# Editing a minibinder against an acyl-CoA thioesterase

The starting design is an 87-residue minibinder that lays its fourth strand alongside a strand of its target, an acyl-CoA thioesterase from the Terrabacteria group.

Target sequence: MPISSTYTKTISIPKSAIDENGHVNNVTYVQWMQDIAVEHYASIGGVQAQGPDATWVIREHRIEYLLPAFENEEIEIRTWVENIRRVRSLRKYEFVRKSDGKVVVKGESDWVFVDVRTGRPLAIPTDVENIFKDPKGL

Starting design: MEEEFAERVERFFREKIGIEVDVEIERLSEDEFRVYVFRAGEKSRGRRRKTALWMARFREENGRLRLVSESFRYMFPHVSILDLIKQ

Modelled complex:
């Protein structure tokens, strides 16, 4: 069972996301995954909980491109944290086309909690882990 | 198609990312293959998924390539499929 609730955001696909093939470019999906992860984390108090000496960095992305998506389609982006393991968090993503309810892209990212100055992995503090489980209890 | 694509991938990493790489292609079916990219000199038999900087699965359709899935293990600029297809 995921350790966080699902965060959602609906967007209309802009022309700027469309490549020469007429559908959303793969790099754009990667950017959207990073953007919504940062937005979710900030919205639940993560920035305050982590403090100034630590940050998150992405170690790995995994993405499946199931169906093409086109300009002006409405996409519901869903993201949640699946689990946390000492220094890592696994975040998952679904991009759902609202017109037909189909998942067009699935994604995962591995985030590592690191020291800002050295870049070395840090154990995730209980206070930081708790913002996913109970945002009010920051 | 595979050899030319592999050369484009090597050139992309060298010129746009600034690293020398080895590229391996694994045929999965008549119309699908997977690309593995390794930092030069780090290619390892049997553990490709754990050593590769970038992996991508492509489907060949009507003389074109469609990106089916990808993963990358390091923080570096994203690989755009358009950059790999274009001259």
């Amino acid at each position: 069972m995921p350790i966080s609730s699902t965060y959602t955001k609906t967007i209309s696909i802009p022309k700027s996301a469309i490549d020469e093939n007429g559908h959303v470019n793969n790099v754009t999906y990667v950017q959207w995954m990073q953007d919504i992860a940062v937005e979710h984390y900030a919205s639940i108090g993560g920035v305050q909980a982590q403090g100034p000496d630590a940050t998150w960095v992405i170690r790995e992305h995994r993405i499946e491109y199931l169906l093409p998506a086109f300009e002006n389609e409405e996409i519901e982006i869903r993201t949640w944290v699946e689990n946390i393991r000492r220094v890592r968090s696994l975040r998952k993503y679904e991009f759902v086309r609202k017109s037909d309810g189909k998942v067009v892209v699935k994604g995962e990212s591995d985030w590592v909690f690191v020291d800002v100055r050295t870049g070395r992995p840090l154990a995730i503090p209980t206070d930081v882990e708790n913002i996913f489980k109970d945002p009010k209890g920051l | 198609m595979e050899e030319e694509f592999a050369e484009r991938v090597e050139r992309f990493f060298r010129e746009k990312i600034g690293i020398e790489v080895d590229v391996e292609i694994e045929r999965l079916s008549e119309d699908e293959f997977r690309v593995y990219v390794f930092r030069a000199g780090e290619k390892s038999r049997g553990r490709r998924r754990k050593t590769a900087l970038w992996m991508a699965r492509f489907r060949e359709e009507n003389g074109r390539l469609r990106l089916v899935s990808e993963s990358f293990r390091y923080m570096f600029p994203h690989v755009s499929i358009l950059d790999l297809i274009k001259q």

Binder residues Val68, Glu70 and Phe72 form backbone hydrogen bonds with target Tyr65, Ile63 and His61, respectively. After a loop, the binder's second helix meets a patch around target Asp19, Glu20 and Asn26.

All structures and outcomes here are computed rather than measured, with each change judged by how a model rates the predicted interface. Replacements are always in the binder, and target residues are marked as such.

## Trial 1: Val68Leu + Arg73Glu

Can the binder strand take a larger hydrophobic residue and a charge reversal? Val68 pairs with the backbone of target Tyr65, while Arg73 forms a salt bridge with target Glu60.

The variant is predicted to bind far worse than the start, which remains the best design so far. No reliable pose emerges, but repulsion between Glu73 and target Glu60 is a plausible cause.

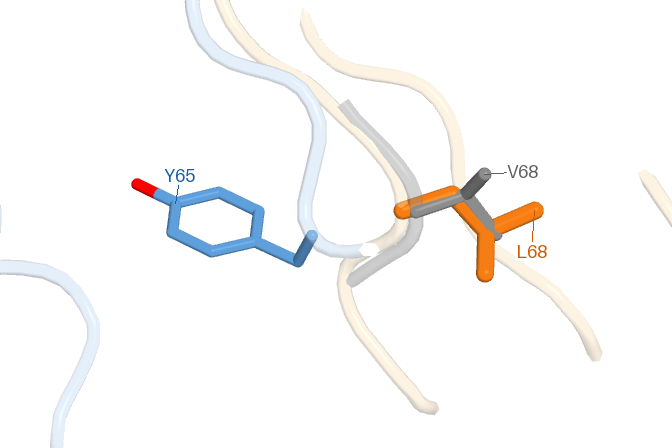
Val68Leu is overlaid on the earlier pose near target Tyr65, with the old side chain gray, the new one orange and target residues blue. These views use one predicted model apiece and draw its polar contacts as dashes; the discussion ignores those that don't recur across predictions.

## Trial 2: Glu70Gln + Arg73Leu

What happens when both these charges are removed? Glu70 hydrogen-bonds to target Asn26 and Tyr65, and Arg73 pairs with target Glu60.

The result is a predicted loss. Gln70 keeps the bond to target Tyr65 but not Asn26, and Leu73 touches target Glu60 without a salt bridge. The binder's helix also loses contacts with target Asp19 and Glu20, so the cost may be spread across the interface.

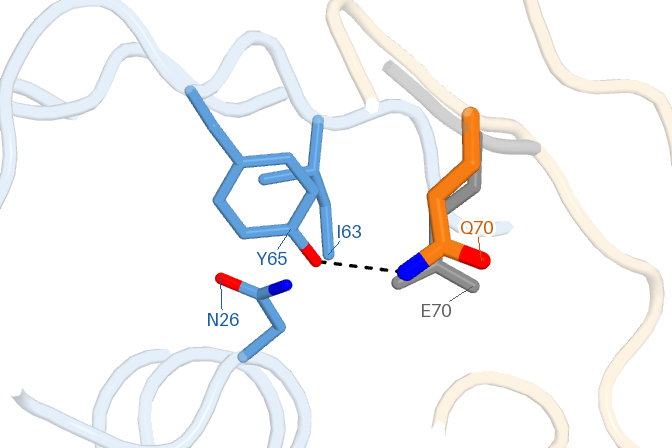
Glu70Gln is shown with target Asn26, Ile63 and Tyr65.

## Trial 3: Arg64Ser + Leu67Ala

Will smaller side chains serve early in the strand? Arg64 hydrogen-bonds to target Asn21, and Leu67 rests against target Asn26 and Tyr65.

Together, the replacements are predicted to be harmful. Ser64 makes no lasting contact, and Ala67 only grazes target Tyr65. Both appear too short to do the original jobs, though either could account for the loss.

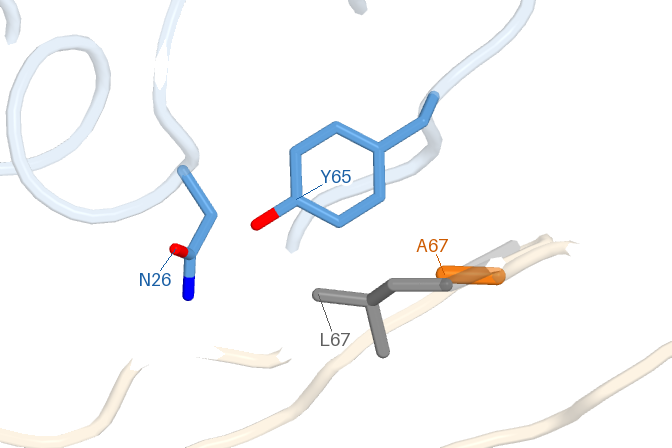
Leu67Ala appears beside target Asn26 and Tyr65.

## Trial 4: Glu70Arg + Arg73Lys

How does a more positive strand fare? Glu70 bonds to target Asn26 and Tyr65, while Arg73 offsets the charge of target Glu60.

The predicted loss is large, and the binder cannot be placed with confidence. Since lysine preserves the charge at 73, suspicion falls on Arg70, which puts a long hydrogen-bond donor where an acceptor sat.

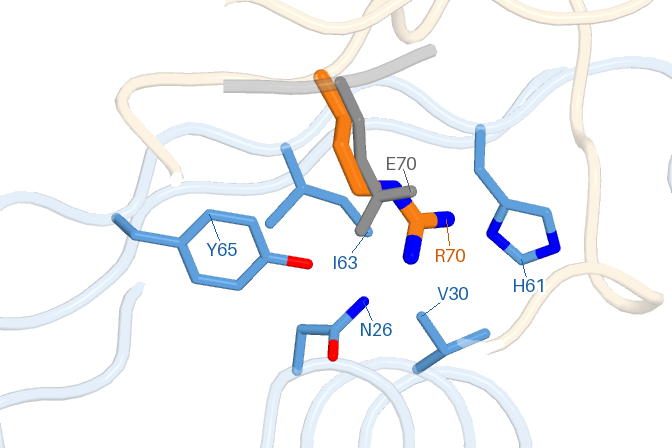
Glu70Arg is overlaid on the earlier pose among target Asn26, Val30, His61, Ile63 and Tyr65.

## Trial 5: Met75Val + Ile81Gly

What does trimming side chains beyond the strand do? Met75 lies against target Ile58, and Ile81 meets target Asn26 through packing and a backbone hydrogen bond.

This design is predicted to bind worse. Neither new residue holds a steady contact, although Leu82 trades target Asp19 for Asn26. Lost packing is the likely reason, and flexible glycine may also loosen the helix.

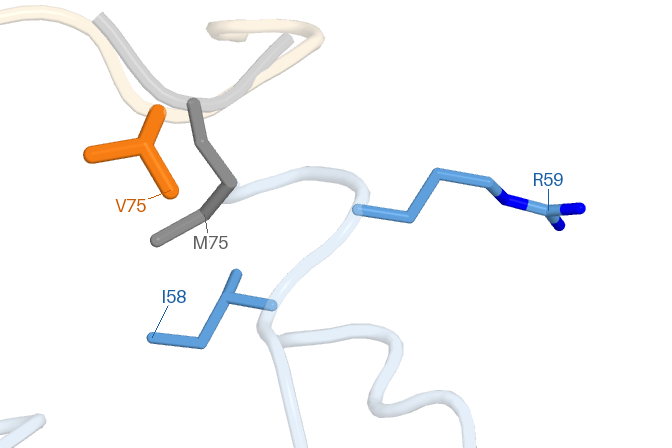
Met75Val is shown with target Ile58 and Arg59.

## Trial 6: Tyr74Ser + Ser80Asn

Do compact polar residues suit the binder's loop? Tyr74 only brushes target Arg59, and Ser80 sits lightly by target Asn25, Asn26 and Val27.

The pair brings a predicted gain and becomes the best design so far. Ser74 packs against target Ile58, hydrogen-bonds to target His61 and pairs with the backbone of target Arg59. Asn80 settles against target Val27. The small serine may let the strand pairing run further, helping offset the loss of Arg73's salt bridge to target Glu60.

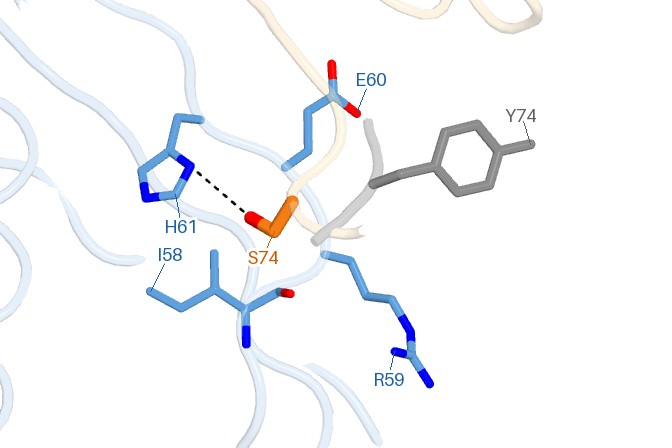
Tyr74Ser appears alongside target Ile58, Arg59, Glu60 and His61.

## Trial 7: Val68Leu + Pro77Ser

What if leucine at 68 comes with a more flexible loop? Val68 bonds to the backbone of target Tyr65, while Pro77 has no consistent partner.

This version is predicted to bind better, and both replacements carry forward. Leu68 keeps the backbone bond, and Ser77 lightly touches target Val27, Val30 and His61. Phe72 gains packing against target Ile63 as Ser74 loses its bond to target His61. A subtle reseating may explain the gain, and Glu73 now looks the likelier culprit in the first trial.

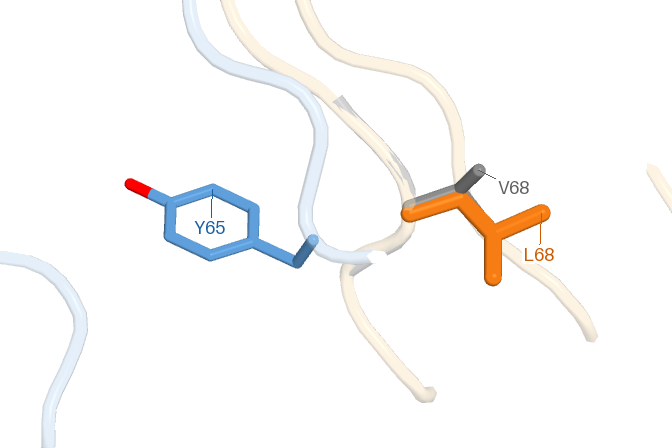
Val68Leu is shown next to target Tyr65.

## Trial 8: Glu70Leu + Ser71Arg

Can a hydrophobic residue and a new charge share the strand's middle? Glu70 hydrogen-bonds to target Asn26 and Tyr65, and Ser71 skims target Glu60, His61 and Arg62.

The combination is predicted to be harmful and is dropped. Arg71 gains a salt bridge to target Glu60, but Leu70 keeps only its backbone bond to target Ile63. Binder residues 79 to 81 lose hydrogen bonds to target Asn25 and Asn26, which may outweigh the new charge pair.

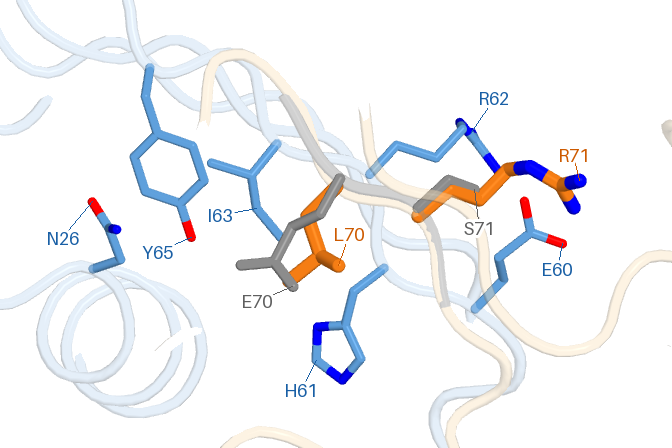
Glu70Leu + Ser71Arg is shown with target Asn26, Glu60, His61, Arg62, Ile63 and Tyr65.

## Trial 9: Leu67Ser + Phe72Asn

Could polar side chains stand in for hydrophobic ones? Leu67 contacts target Asn26 and Tyr65, and Phe72 nestles among target Val30, His61 and Ile63.

Predicted binding is far worse, with no dependable pose. Small polar residues probably cover these surfaces poorly, though the trial cannot apportion the blame.

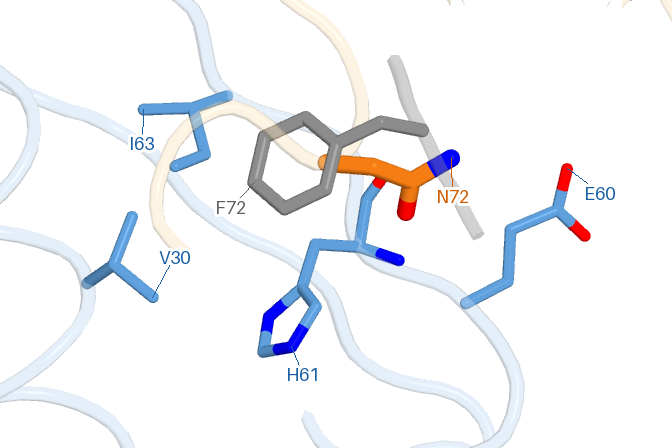
Phe72Asn is overlaid on the earlier pose near target Val30, Glu60, His61 and Ile63.

## Trial 10: Phe72Tyr + Lys86Pro

What about a hydroxyl on the ring and a proline near the tail? Phe72 sits against target Val30, His61 and Ile63, while Lys86 forms a salt bridge with target Glu20.

A large predicted loss follows. Tyr72 holds on to target His61 but no longer packs against target Val30 or Ile63, and Pro86 gives up the salt bridge. The hydroxyl may fit poorly in this largely nonpolar spot, and the missing charge could add to the cost.

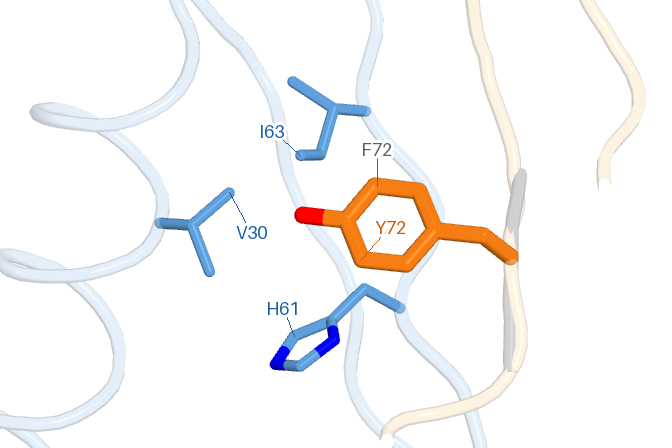
Phe72Tyr appears with target Val30, His61 and Ile63.

## Trial 11: Leu68Asn + Phe72Tyr

Does tyrosine behave differently with another partner? Leu68 pairs with the backbone of target Tyr65, and Phe72 contacts target Val30, His61 and Ile63.

Again the design is predicted to bind far worse. Asn68 preserves the backbone bond, while Tyr72 packs only against target His61. The repeated pattern points toward tyrosine, although asparagine is also a poor strand former.

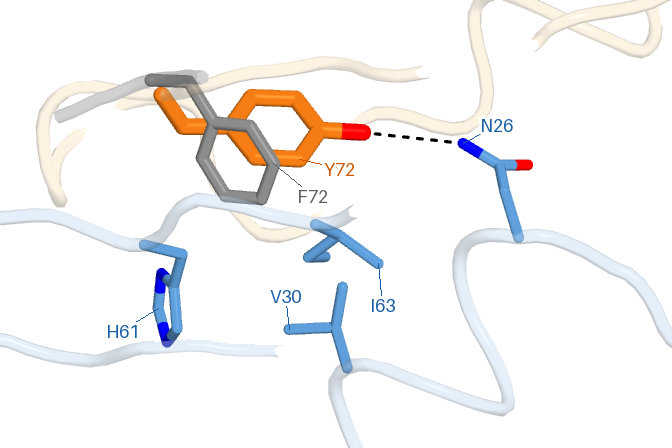
Phe72Tyr is shown among target Asn26, Val30, His61 and Ile63.

## Trial 12: Ser77Trp + Asn80Leu

How does the loop respond to hydrophobic bulk? Ser77 grazes target Val27, Val30 and His61, while Asn80 bonds to target Asn25 and rests on target Val27.

The change is predicted to be very harmful, leaving the binder's placement uncertain. Tryptophan may crowd the loop, and leucine's side chain cannot supply a hydrogen bond.

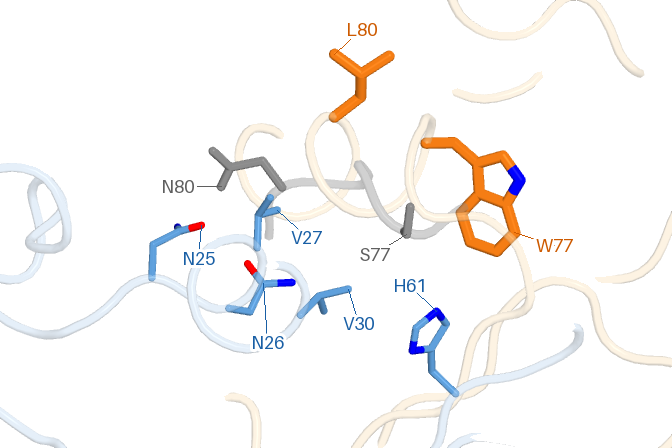
Ser77Trp + Asn80Leu is overlaid on the earlier pose with target Asn25, Asn26, Val27, Val30 and His61.

## Trial 13: Glu70Gln + Phe72Tyr

Are close chemical relatives interchangeable here? Glu70 bonds to target Asn26 and Tyr65, and Phe72 lies against target Val30, His61 and Ile63.

The pair produces a large predicted loss. Gln70 loses the bond to target Asn26, Tyr72 loses packing against target Ile63, and binder residues 79 to 81 shed their bonds to target Asn25 and Asn26. Tyr72 has now fared badly with three different partners, which implicates it without isolating it.

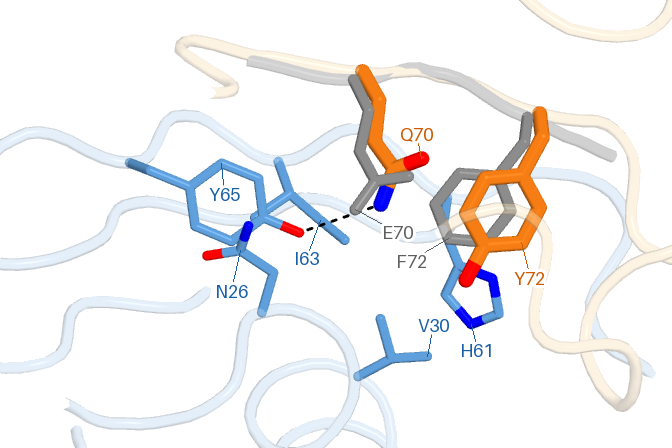
Glu70Gln + Phe72Tyr appears with target Asn26, Val30, His61, Ile63 and Tyr65.

## Trial 14: Arg73Gln + Leu82His

What do an amide on the strand and a polar ring on the helix bring? Arg73 now scarcely reaches target Arg59 and Glu60, while Leu82 leans on target Asp19 and Glu20.

The variant is predicted to bind much worse. With no trustworthy pose, contacts cannot explain why, though histidine's rigid ring might fit awkwardly against the target loop.

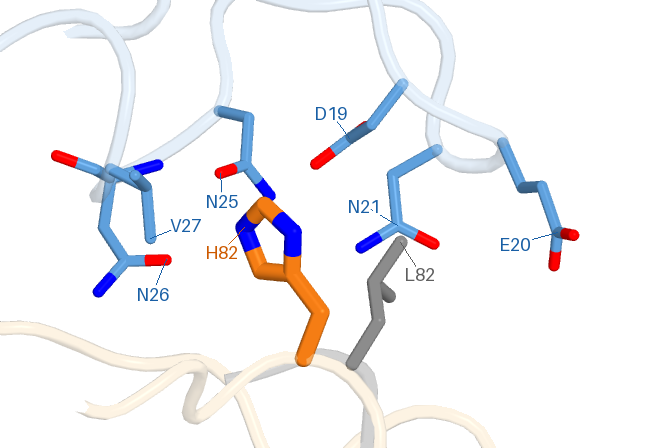
Leu82His is overlaid on the earlier pose near target Asp19, Glu20, Asn21, Asn25, Asn26 and Val27.

## Trial 15: Glu70Leu + Leu82Ala

How does leucine at 70 fare alongside a smaller helix residue? Glu70 hydrogen-bonds to target Asn26 and Tyr65, and Leu82 contacts target Asp19 and Glu20.

These replacements are predicted to be helpful and join the best design so far. Leu70 now packs against target Asn26 and Tyr65, and the hydrogen bonds from binder residues 79 to 81 survive, unlike in trial 8. Ala82 only brushes the target loop, while Asp83 comes near the like charge of target Glu20. Alanine may give the binder room to settle so that leucine can pack, but the credit belongs to the pair.

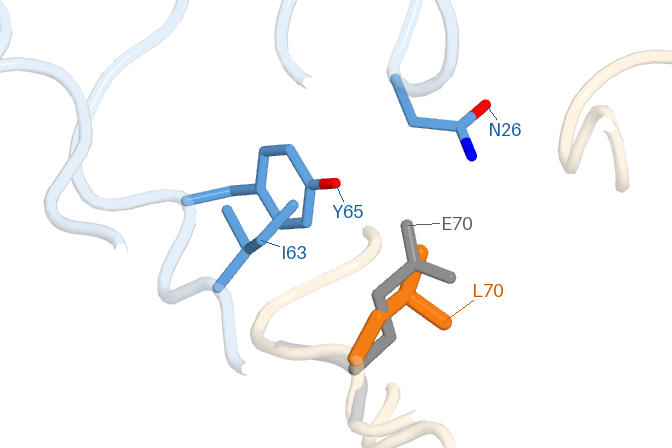
Glu70Leu is shown with target Asn26, Ile63 and Tyr65.

## Trial 16: Glu42Phe + Arg73Pro

Do positions with little contact matter? Glu42 sits in a binder loop with no steady target partner, and Arg73 just grazes target Arg59 and Glu60.

The outcome is a predicted loss. Contacts at both positions hardly change, though Ser77 gains a bond to target His61 and Leu67 slips off target Asn26. These shifts explain little, but proline lacks a backbone NH and may distort the strand.

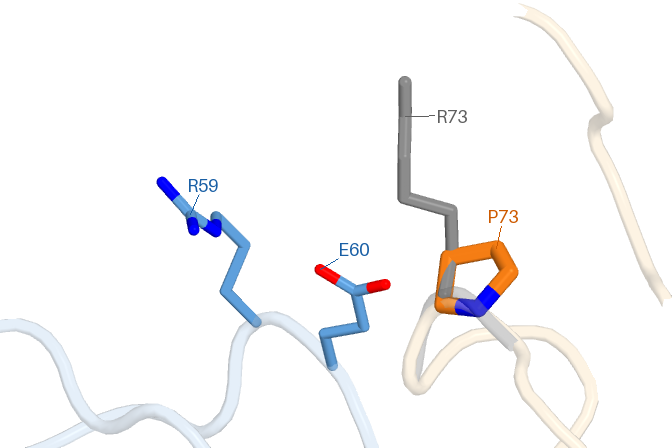
Arg73Pro appears beside target Arg59 and Glu60.

## Trial 17: Ser71Arg + Arg73Pro

What if the arginine moves along the strand, leaving proline behind? Ser71 lightly touches target Glu60, His61 and Arg62, and Arg73 skims target Arg59 and Glu60.

This design is predicted to bind far worse. Arg71 forms a salt bridge with target Glu60, but Leu70 loses its packing against target Asn26 and Tyr65. As in trial 8, the bridge may pull the binder away from more useful contacts, with proline perhaps adding strain.

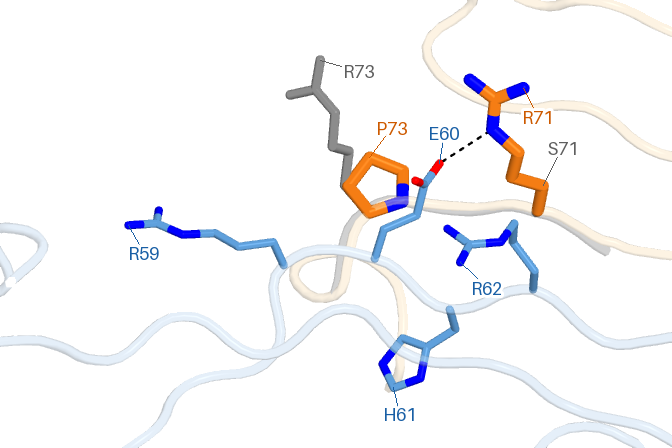
Ser71Arg + Arg73Pro is shown with target Arg59, Glu60, His61 and Arg62.

## The final design

The overall best comes from trial 15 and is predicted to bind far better than the start, with a confidently modelled interface. It carries Val68Leu + Glu70Leu + Tyr74Ser + Pro77Ser + Ser80Asn + Leu82Ala.

Final design: MEEEFAERVERFFREKIGIEVDVEIERLSEDEFRVYVFRAGEKSRGRRRKTALWMARFREENGRLRLLSLSFRSMFSHVNIADLIKQ

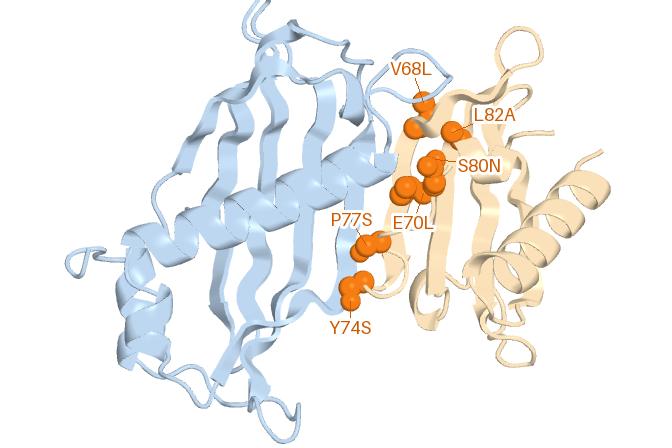
The final complex shows the target in pale blue and the binder in pale orange, with side chains that differ from the start as orange spheres.

## What this target wants from a binder

The predictions favor extended backbone pairing, with binder positions 68, 70, 72 and 74 matched to target Tyr65, Ile63, His61 and Arg59. Leu67 covers target Asn26 and Tyr65, as does Leu70 when accompanied by Ala82. Phenylalanine is preferred at 72, against target His61 and Ile63.

Beyond the strand, they favor small residues at 74, 77 and 82. Asn80 and the backbones of Val79 and Ile81 hydrogen-bond to the target's Asn25 and Asn26 patch, while Lys86 supplies a positive partner for target Glu20.

Because replacements came in pairs, each single-position preference is an inference. Still, the predictions argue against tyrosine or asparagine at 72, arginine at 70 or 71, proline or glutamate at 73, hydrophobic bulk at 77 and 80, and shrinking Leu67, Met75 or Ile81. They favor preserving the packing and hydrogen bonds around target Asn26 over adding a salt bridge to target Glu60.